The nanobody covers a surface of tissue alpha-L-fucosidase, from Amniota, made of helices, neighbouring loops and part of a strand, where exposed hydrophobic side chains lie among glutamates. All structures and changes in binding described here are a computational model's predictions, and none has been observed in an experiment.

Target sequence: MMPDLAFLAEFHCVCSLQELVQTVSLGGNYLLNIGPTKDGLIVPIFQERLLALGKWLSINGEAIYASKPWRVQWEKNTTSVWYTSKGSAVYAIFLHWPENGVLNLESPITTSTTKILMLGIQGDLKWSTDPDKGLLISLPQLPPSAVPAEFAWTIKLTGVK

Starting nanobody: EVQLVESGGGLVRAGGSLRLSCAASLRSDTLMITRAGWFRQDPGKEREFVAAISWFGGSTSYPDSVKGRFTISKDNARNAVYLQMNNLKPEDTAVYYCAVKVLDKGDARYLPYWGQGTQVTVSS

Structure prediction before any mutation:
Amino acid sequence: MMPDLAFLAEFHCVCSLQELVQTVSLGGNYLLNIGPTKDGLIVPIFQERLLALGKWLSINGEAIYASKPWRVQWEKNTTSVWYTSKGSAVYAIFLHWPENGVLNLESPITTSTTKILMLGIQGDLKWSTDPDKGLLISLPQLPPSAVPAEFAWTIKLTGVK
Amino acid sequence: EVQLVESGGGLVRAGGSLRLSCAASLRSDTLMITRAGWFRQDPGKEREFVAAISWFGGSTSYPDSVKGRFTISKDNARNAVYLQMNNLKPEDTAVYYCAVKVLDKGDARYLPYWGQGTQVTVSS
């Protein structure tokens, strides 16, 4: 019975970018559960989500493909930051752009070799540490103006513990 | 597990307004709401999507039938979801259900949960 396609898209199907990020960070298997309608059709909203996933992965895929959970999987006190790791690199994937343009990460421990960048953007990001708040990363002043309604951004950290 | 309780339904004249509330009780600290929404159903008809909101990003979605008249909102601290319904029409008469999508961080699984529904009746 397929009475409400929006229920499948919004509440039943694990098929959004943010769900991919959360699942991989937790070490789960991301299963793209797209069920056809009763008539065997793939609805347009699922097609849009698949295209958006692919576009995001073309820029951010190194944080997802062959990645592992990091020692900390999400930030407890910062809204919706999820971690993956690959080799010595740590990826902080955030789902909410902070209003003041500063991303606060409590879990990474910086060293003299710490380097921080955002995937898809040239140049290193400026950062500092605070004894109470931890790592403070200055984001580009404006997020991209044409982002999907649900989006994610990836910070690559190297030289951290 | 998750329990949802809707409130705020009732009888209102056409053109009036109602605000629905949905309180979510999460039994375990491994559970996290990731998305919330409202659906409605007339007797003998299929359940119809009304509104959805992303729990962390706050982005919203509405069908054309309610866009501009209905507003979904949330209070993350209270695990509460709201639906402000303005300029109500007789065709908005239905049982309204709250729904949430919940991530269990313990096993990386998402599950939907439904409330029991609250009646909204819009008289001519």
């Amino acid at each position: 019975m397929m009475p409400d396609l929006a229920f499948l898209a919004e509440f039943h199907c694990v098929c959004s970018l943010q769900e991919l990020v959360q699942t991989v960070s937790l070490g789960g298997n991301y299963l793209l559960n797209i069920g056809p309608t009763k008539d065997g059709l793939i609805v347009p909203i699922f097609q849009e989500r698949l295209l958006a996933l692919g576009k995001w992965l073309s820029i951010n895929g190194e944080a997802i493909y062959a990645s592992k959970p990091w020692r900390v999987q999400w930030e407890k006190n910062t809204t919706s930051v999820w971690y993956t790791s690959k080799g010595s690199a740590v990826y902080a994937i955030f789902l909410h752009w902070p209003e003041n343009g500063v991303l606060n990460l409590e879990s990474p421990i910086t060293t003299s070799t710490t380097k921080i960048l955002m995937l898809g953007i040239q140049g290193d990001l400026k950062w500092s540490t605070d004894p109470d708040k931890g790592l403070l990363i200055s984001l580009p002043q404006l997020p991209p103006s044409a982002v999907p309604a649900e989006f994610a951004w990836t910070i690559k950290l190297t030289g951290v513990k | 597990e998750v329990q949802l309780v809707e409130s705020g339904g009732g009888l209102v004249r056409a053109g009036g307004s109602l605000r629905l509330s949905c309180a979510a009780s999460l039994r375990s600290d491994t559970l996290m709401i990731t998305r919330a929404g409202w659906f409605r159903q007339d007797p003998g008809k299929e359940r119809e999507f009304v509104a959805a909101i992303s729990w962390f990003g706050g982005s919203t979605s509405y069908p054309d039938s309610v866009k501009g008249r209905f507003t979904i909102s949330k209070d993350n601290a209270r695990n509460a979801v709201y639906l402000q319904m303005n300029n109500l029409k007789p065709e908005d008469t239905a049982v309204y259900y709250c729904a949430v999508k919940v991530l269990d961080k313990g096993d990386a699984r998402y599950l939907p949960y439904w409330g029991q529904g609250t009646q909204v009746t819009v008289s001519s």

Residues are numbered sequentially along each chain, without an antibody numbering scheme. At the outset, the nanobody's CDR3 lies along the target's helices from F7 to L26, its CDR2 reaches the target's loops at T79, A149 and E150, and its framework meets the target's F7 and F11. Each round alters the working design, the best nanobody so far, and is compared with it.

## Round 1: position 110

What happens with Y to D at position 110, in CDR3?

Result: The substitution is predicted to be severely damaging. The binder's Y110 rests against the target's V14 and E19 and hydrogen-bonds to Q22, whereas the aspartate variant cannot be placed reliably. Losing the ring and bringing a negative charge near E19 may both contribute. The starting nanobody remains the working design.

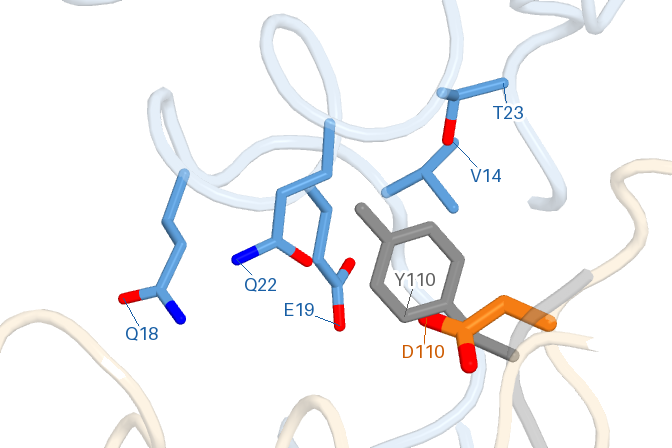
Y to D at position 110 near the target's V14, E19 and Q22, with the old side chain gray, the new one orange and target residues blue. Throughout, dashed lines are the polar contacts of just the one model drawn; only those that persist from model to model count as bonds in the text.

## Round 2: positions 108 and 110

How does CDR3 respond to A to I at position 108 together with Y to F at position 110?

Result: The modelled interaction gets stronger. Alanine touches the target's L26, and the larger isoleucine reaches T23 as well. Phenylalanine stays against the target's E19 but gives up the V14 contact and, lacking a hydroxyl, the hydrogen bond to Q22. Elsewhere, the binder's F49 gains contact with the target's E10. Better hydrophobic coverage of the helix may explain the gain, though neither substitution can be credited alone. Both enter the working design.

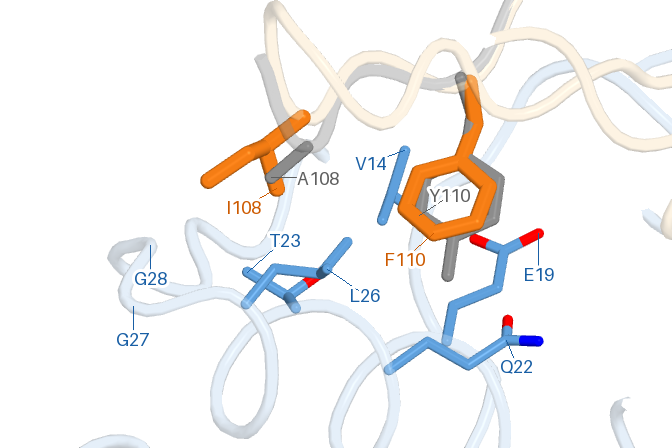
A to I at position 108 and Y to F at position 110, with the target's E19, Q22, T23 and L26.

## Round 3: position 59

What does S to R at position 59, in CDR2, do?

Result: It is predicted to be tolerated, with little change in binding. Serine hydrogen-bonds to the backbone of the target's A149. Arginine still touches A149 but bonds to the backbone of V147 instead, apparently an even exchange. Serine stays.

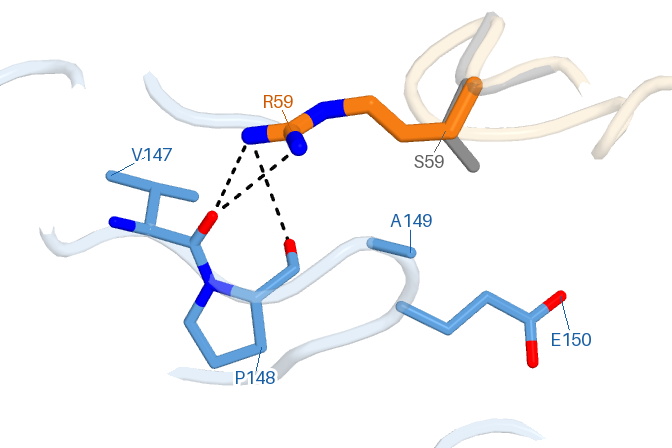
S to R at position 59 beside the target's V147 and A149.

## Round 4: positions 35 and 54

What follows from R to G at position 35, in CDR1, combined with S to H at position 54, in CDR2?

Result: Computed binding goes down steeply. The binder's R35 forms salt bridges with the target's E10 and E150 and touches F11, while its S54 lies against E150. The variant has no dependable bound arrangement. Glycine cannot pair with those acids, a plausible cause, but histidine may share the blame. Neither substitution is kept.

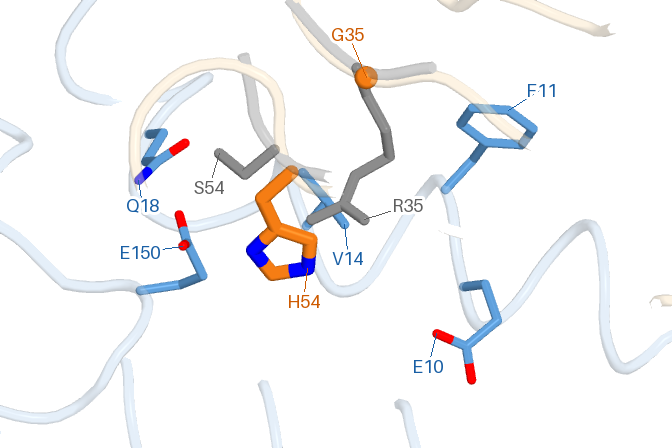
R to G at position 35 and S to H at position 54, with the target's E10, F11 and E150.

## Round 5: position 54

How does S to K at position 54 fare?

Result: It is expected to reduce affinity greatly. Lysine keeps serine's contact with the target's E150, adds a salt bridge to it and hydrogen-bonds to the backbone of A149. These favourable-looking contacts do not explain the loss. The binder's R35 already pairs with E150, so another positive charge may cost more to bury than it returns. The working design is unchanged.

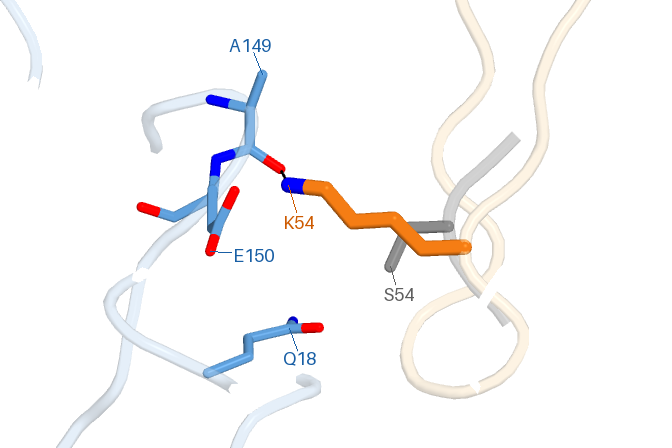
S to K at position 54 near the target's A149 and E150.

## Round 6: position 101

What is the effect of K to D at position 101, in CDR3?

Result: The modelled interaction gets much weaker. Lysine lies against the target's F11, hydrogen-bonds to its backbone and forms a salt bridge with E19. With aspartate, no trustworthy complex emerges, probably because a short, acidic side chain can supply neither that reach nor that charge. Lysine is retained.

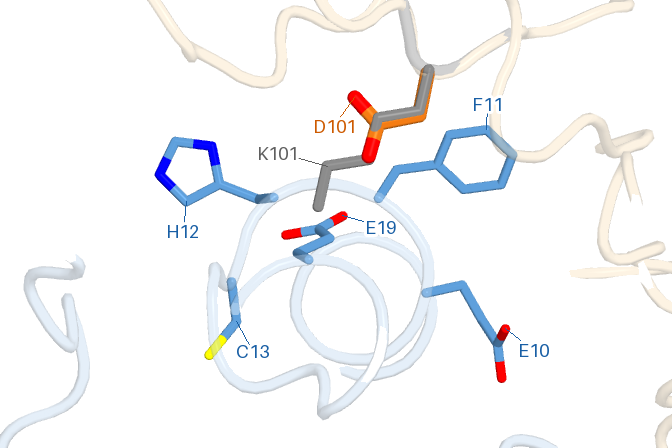
K to D at position 101, with the variant laid onto the earlier design's pose near the target's F11 and E19.

## Round 7: position 110

Where does F to L at position 110 lead?

Result: Computed binding falls sharply. Phenylalanine leans on the target's E19, but the leucine variant's position on the target is uncertain. Since both aspartate and leucine fare badly here, a broad aromatic face may matter more than hydrophobicity alone. F110 remains.

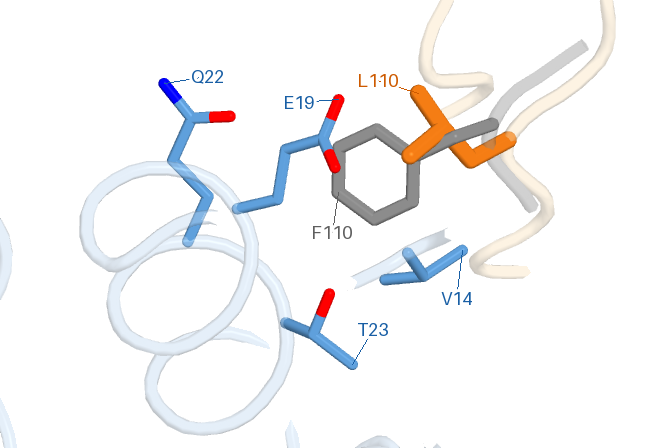
F to L at position 110 beside the target's V14 and E19.

## Round 8: position 105

What comes of K to V at position 105, in CDR3?

Result: Predicted affinity is essentially unchanged. Both side chains touch the target's L26 and W74, suggesting that lysine contributes through its hydrocarbon portion and that its charge is dispensable. The working design keeps lysine.

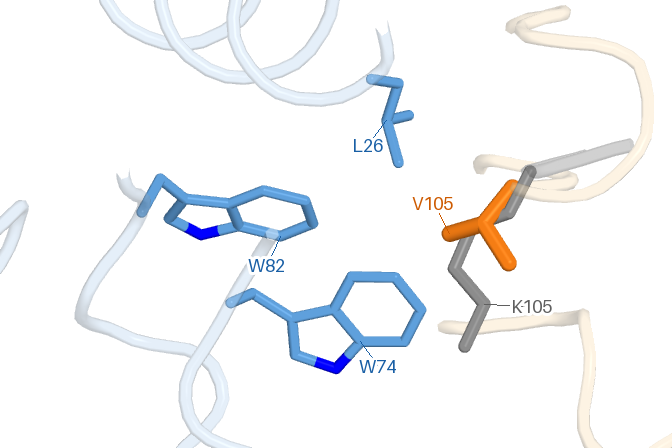
K to V at position 105 with the target's L26, W74 and W82.

## Round 9: positions 56 and 101

What if F to S at position 56, in CDR2, accompanies K to L at position 101?

Result: The pair is predicted to be highly damaging. The binder's F56 sits against the target's T79 and L95, and its K101 engages F11 and E19. The model cannot place the variant with any assurance. Serine offers little hydrophobic surface and leucine cannot form a salt bridge, so either could be responsible. Both are discarded.

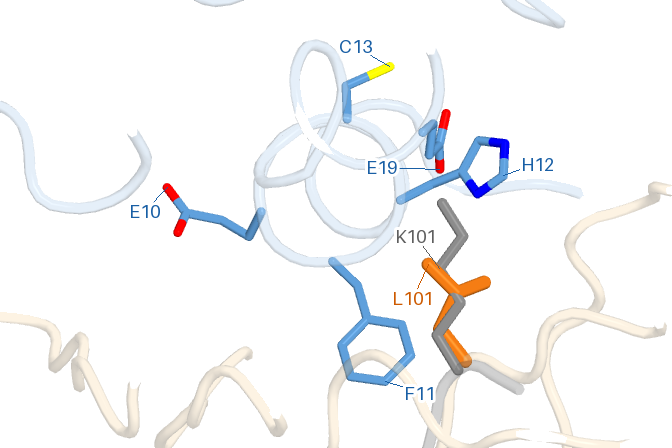
K to L at position 101 near the target's F11 and E19.

## Round 10: position 52

How does A to P at position 52, at the start of CDR2, affect the complex?

Result: It is expected to enhance affinity. Proline touches the target's E10, as alanine does, and the new contacts appear elsewhere. The binder's F49 meets the target's F11, its S54 hydrogen-bonds to Q18, and its F56 reaches Q22. Proline restricts the backbone and may hold CDR2 in a better-fitting shape. It joins the working design.

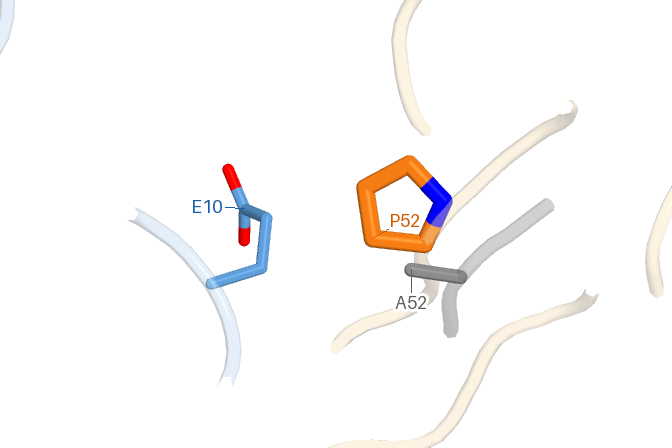
A to P at position 52 beside the target's E10.

## Round 11: position 59

What happens with S to D at position 59?

Result: Computed binding goes down. Serine now only grazes the target's A149, while aspartate makes fuller contact and hydrogen-bonds to the backbone of E150. However, the binder's S54 loses its bond to the target's Q18, and its F56 leaves Q22. An acid beside E150 may shift the loop unfavourably, which would fit with arginine being tolerated. Serine stays.

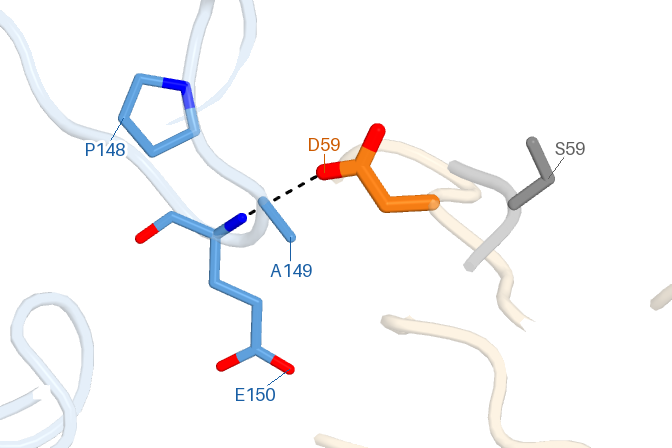
S to D at position 59 near the target's A149 and E150.

## Round 12: positions 56 and 110

What do F to W at position 56 and F to W at position 110 do together?

Result: The modelled interaction gets weaker. The binder's W56 keeps phenylalanine's contacts with the target's Q22, S80, L95 and H96 but loses T79. Its W110 adds Q22 and T23 to the existing V14 and E19 contacts, while its R35 loses a hydrogen bond to the backbone of E10. The larger rings may disturb the fit, though their effects cannot be separated. Both phenylalanines remain.

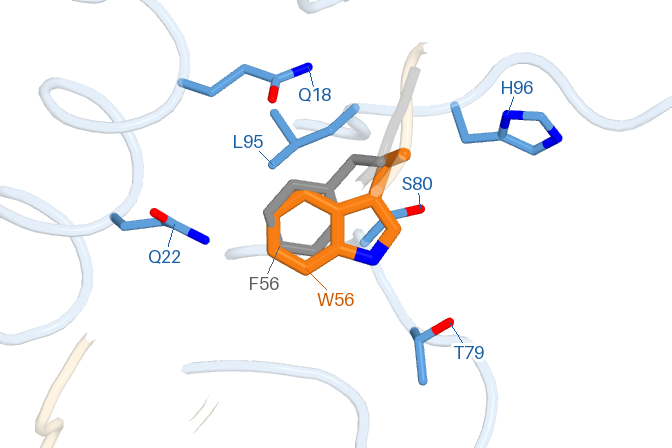
F to W at position 56 among the target's Q22, T79, S80 and L95.

## Round 13: position 52

How does P to L at position 52 turn out?

Result: A large drop in affinity is predicted. Leucine touches the target's F7 and F11 in place of proline's contact with E10. The binder's framework gains contacts with the target's D4, F7 and L8, but its F49 leaves A6 and E10, and its R35 loses the bond to E10's backbone. Leucine seems too bulky for a site that accepts alanine and proline. Proline is kept.

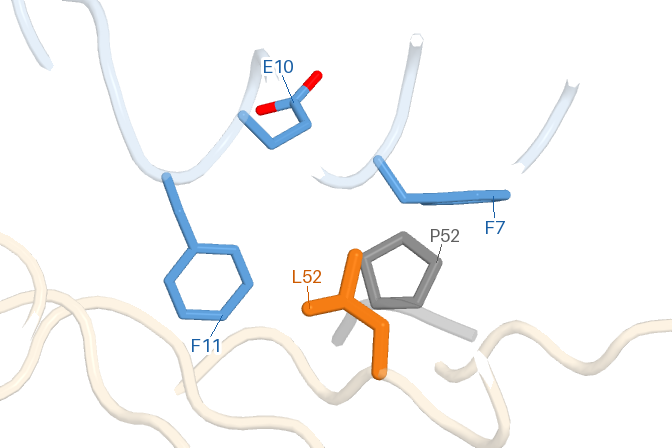
P to L at position 52 with the target's F7, E10 and F11.

## Round 14: position 54

What is the consequence of S to L at position 54?

Result: The substitution is predicted to be advantageous. Leucine stays against the target's E150 and gives up serine's hydrogen bond to Q18, which bonds to the backbone of the binder's F56 instead. F56 loses contact with the target's Q22, and the binder's R35 loses its bond to E10's backbone. The contacts alone do not explain the gain, but leucine may cover E150's hydrocarbon portion without the cost of lysine's charge. It is carried forward.

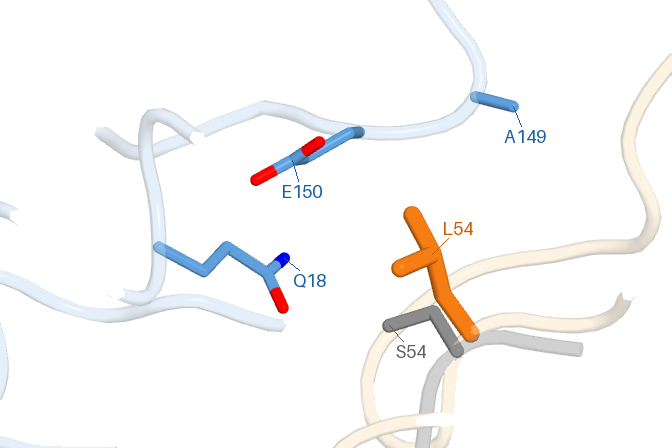
S to L at position 54 near the target's Q18 and E150.

## Round 15: position 101

What does K to W at position 101 bring?

Result: The modelled interaction weakens greatly. Lysine touches the target's F11 and pairs with E19, whereas tryptophan leaves the bound arrangement unresolved. Every replacement tried here removes the positive charge, suggesting that the salt bridge matters, although bulk may also count against tryptophan. Lysine stays.

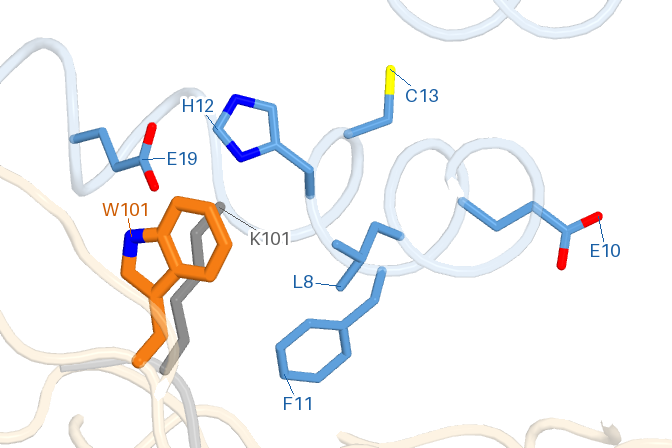
K to W at position 101 near the target's F11 and E19.

## What the predictions favor

The best design comes from round 14 and carries A to P at position 52, S to L at position 54, A to I at position 108 and Y to F at position 110. Its interface is modelled with confidence, and its predicted binding is far stronger than the starting nanobody's.

Final nanobody: EVQLVESGGGLVRAGGSLRLSCAASLRSDTLMITRAGWFRQDPGKEREFVAPILWFGGSTSYPDSVKGRFTISKDNARNAVYLQMNNLKPEDTAVYYCAVKVLDKGDIRFLPYWGQGTQVTVSS

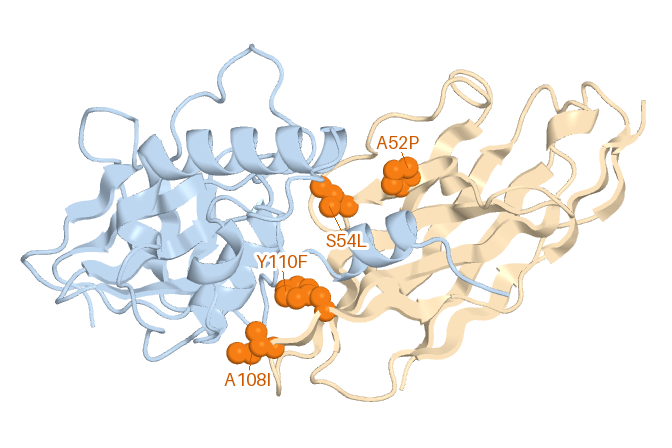
The whole final complex, with the target pale blue, the binder pale orange and side chains that differ from the start as orange spheres.

The predictions favor a binder that combines hydrophobic coverage with well-placed positive charges. In CDR3, that means K101 spanning the target's F11 and E19, an aromatic F110 against E19, and I108 over T23 and L26, the last two supported as a pair. The binder's R35 pairs with the target's E150, despite lying near the like-charged R49, and its F56 covers T79, S80 and L95, though neither was changed alone. CDR2 does best with a compact proline at 52 and a nonpolar leucine at 54. The binder's F39 and F49 cover the target's F7 but are untested.

There is latitude for arginine at binder position 59 and valine at 105. The predictions argue against acids at 59, 101 or 110, tryptophan at 101, leucine at 52 or 110, lysine at 54, and paired tryptophans at 56 and 110. On this surface, an added contact, even a salt bridge, does not by itself mean stronger predicted binding.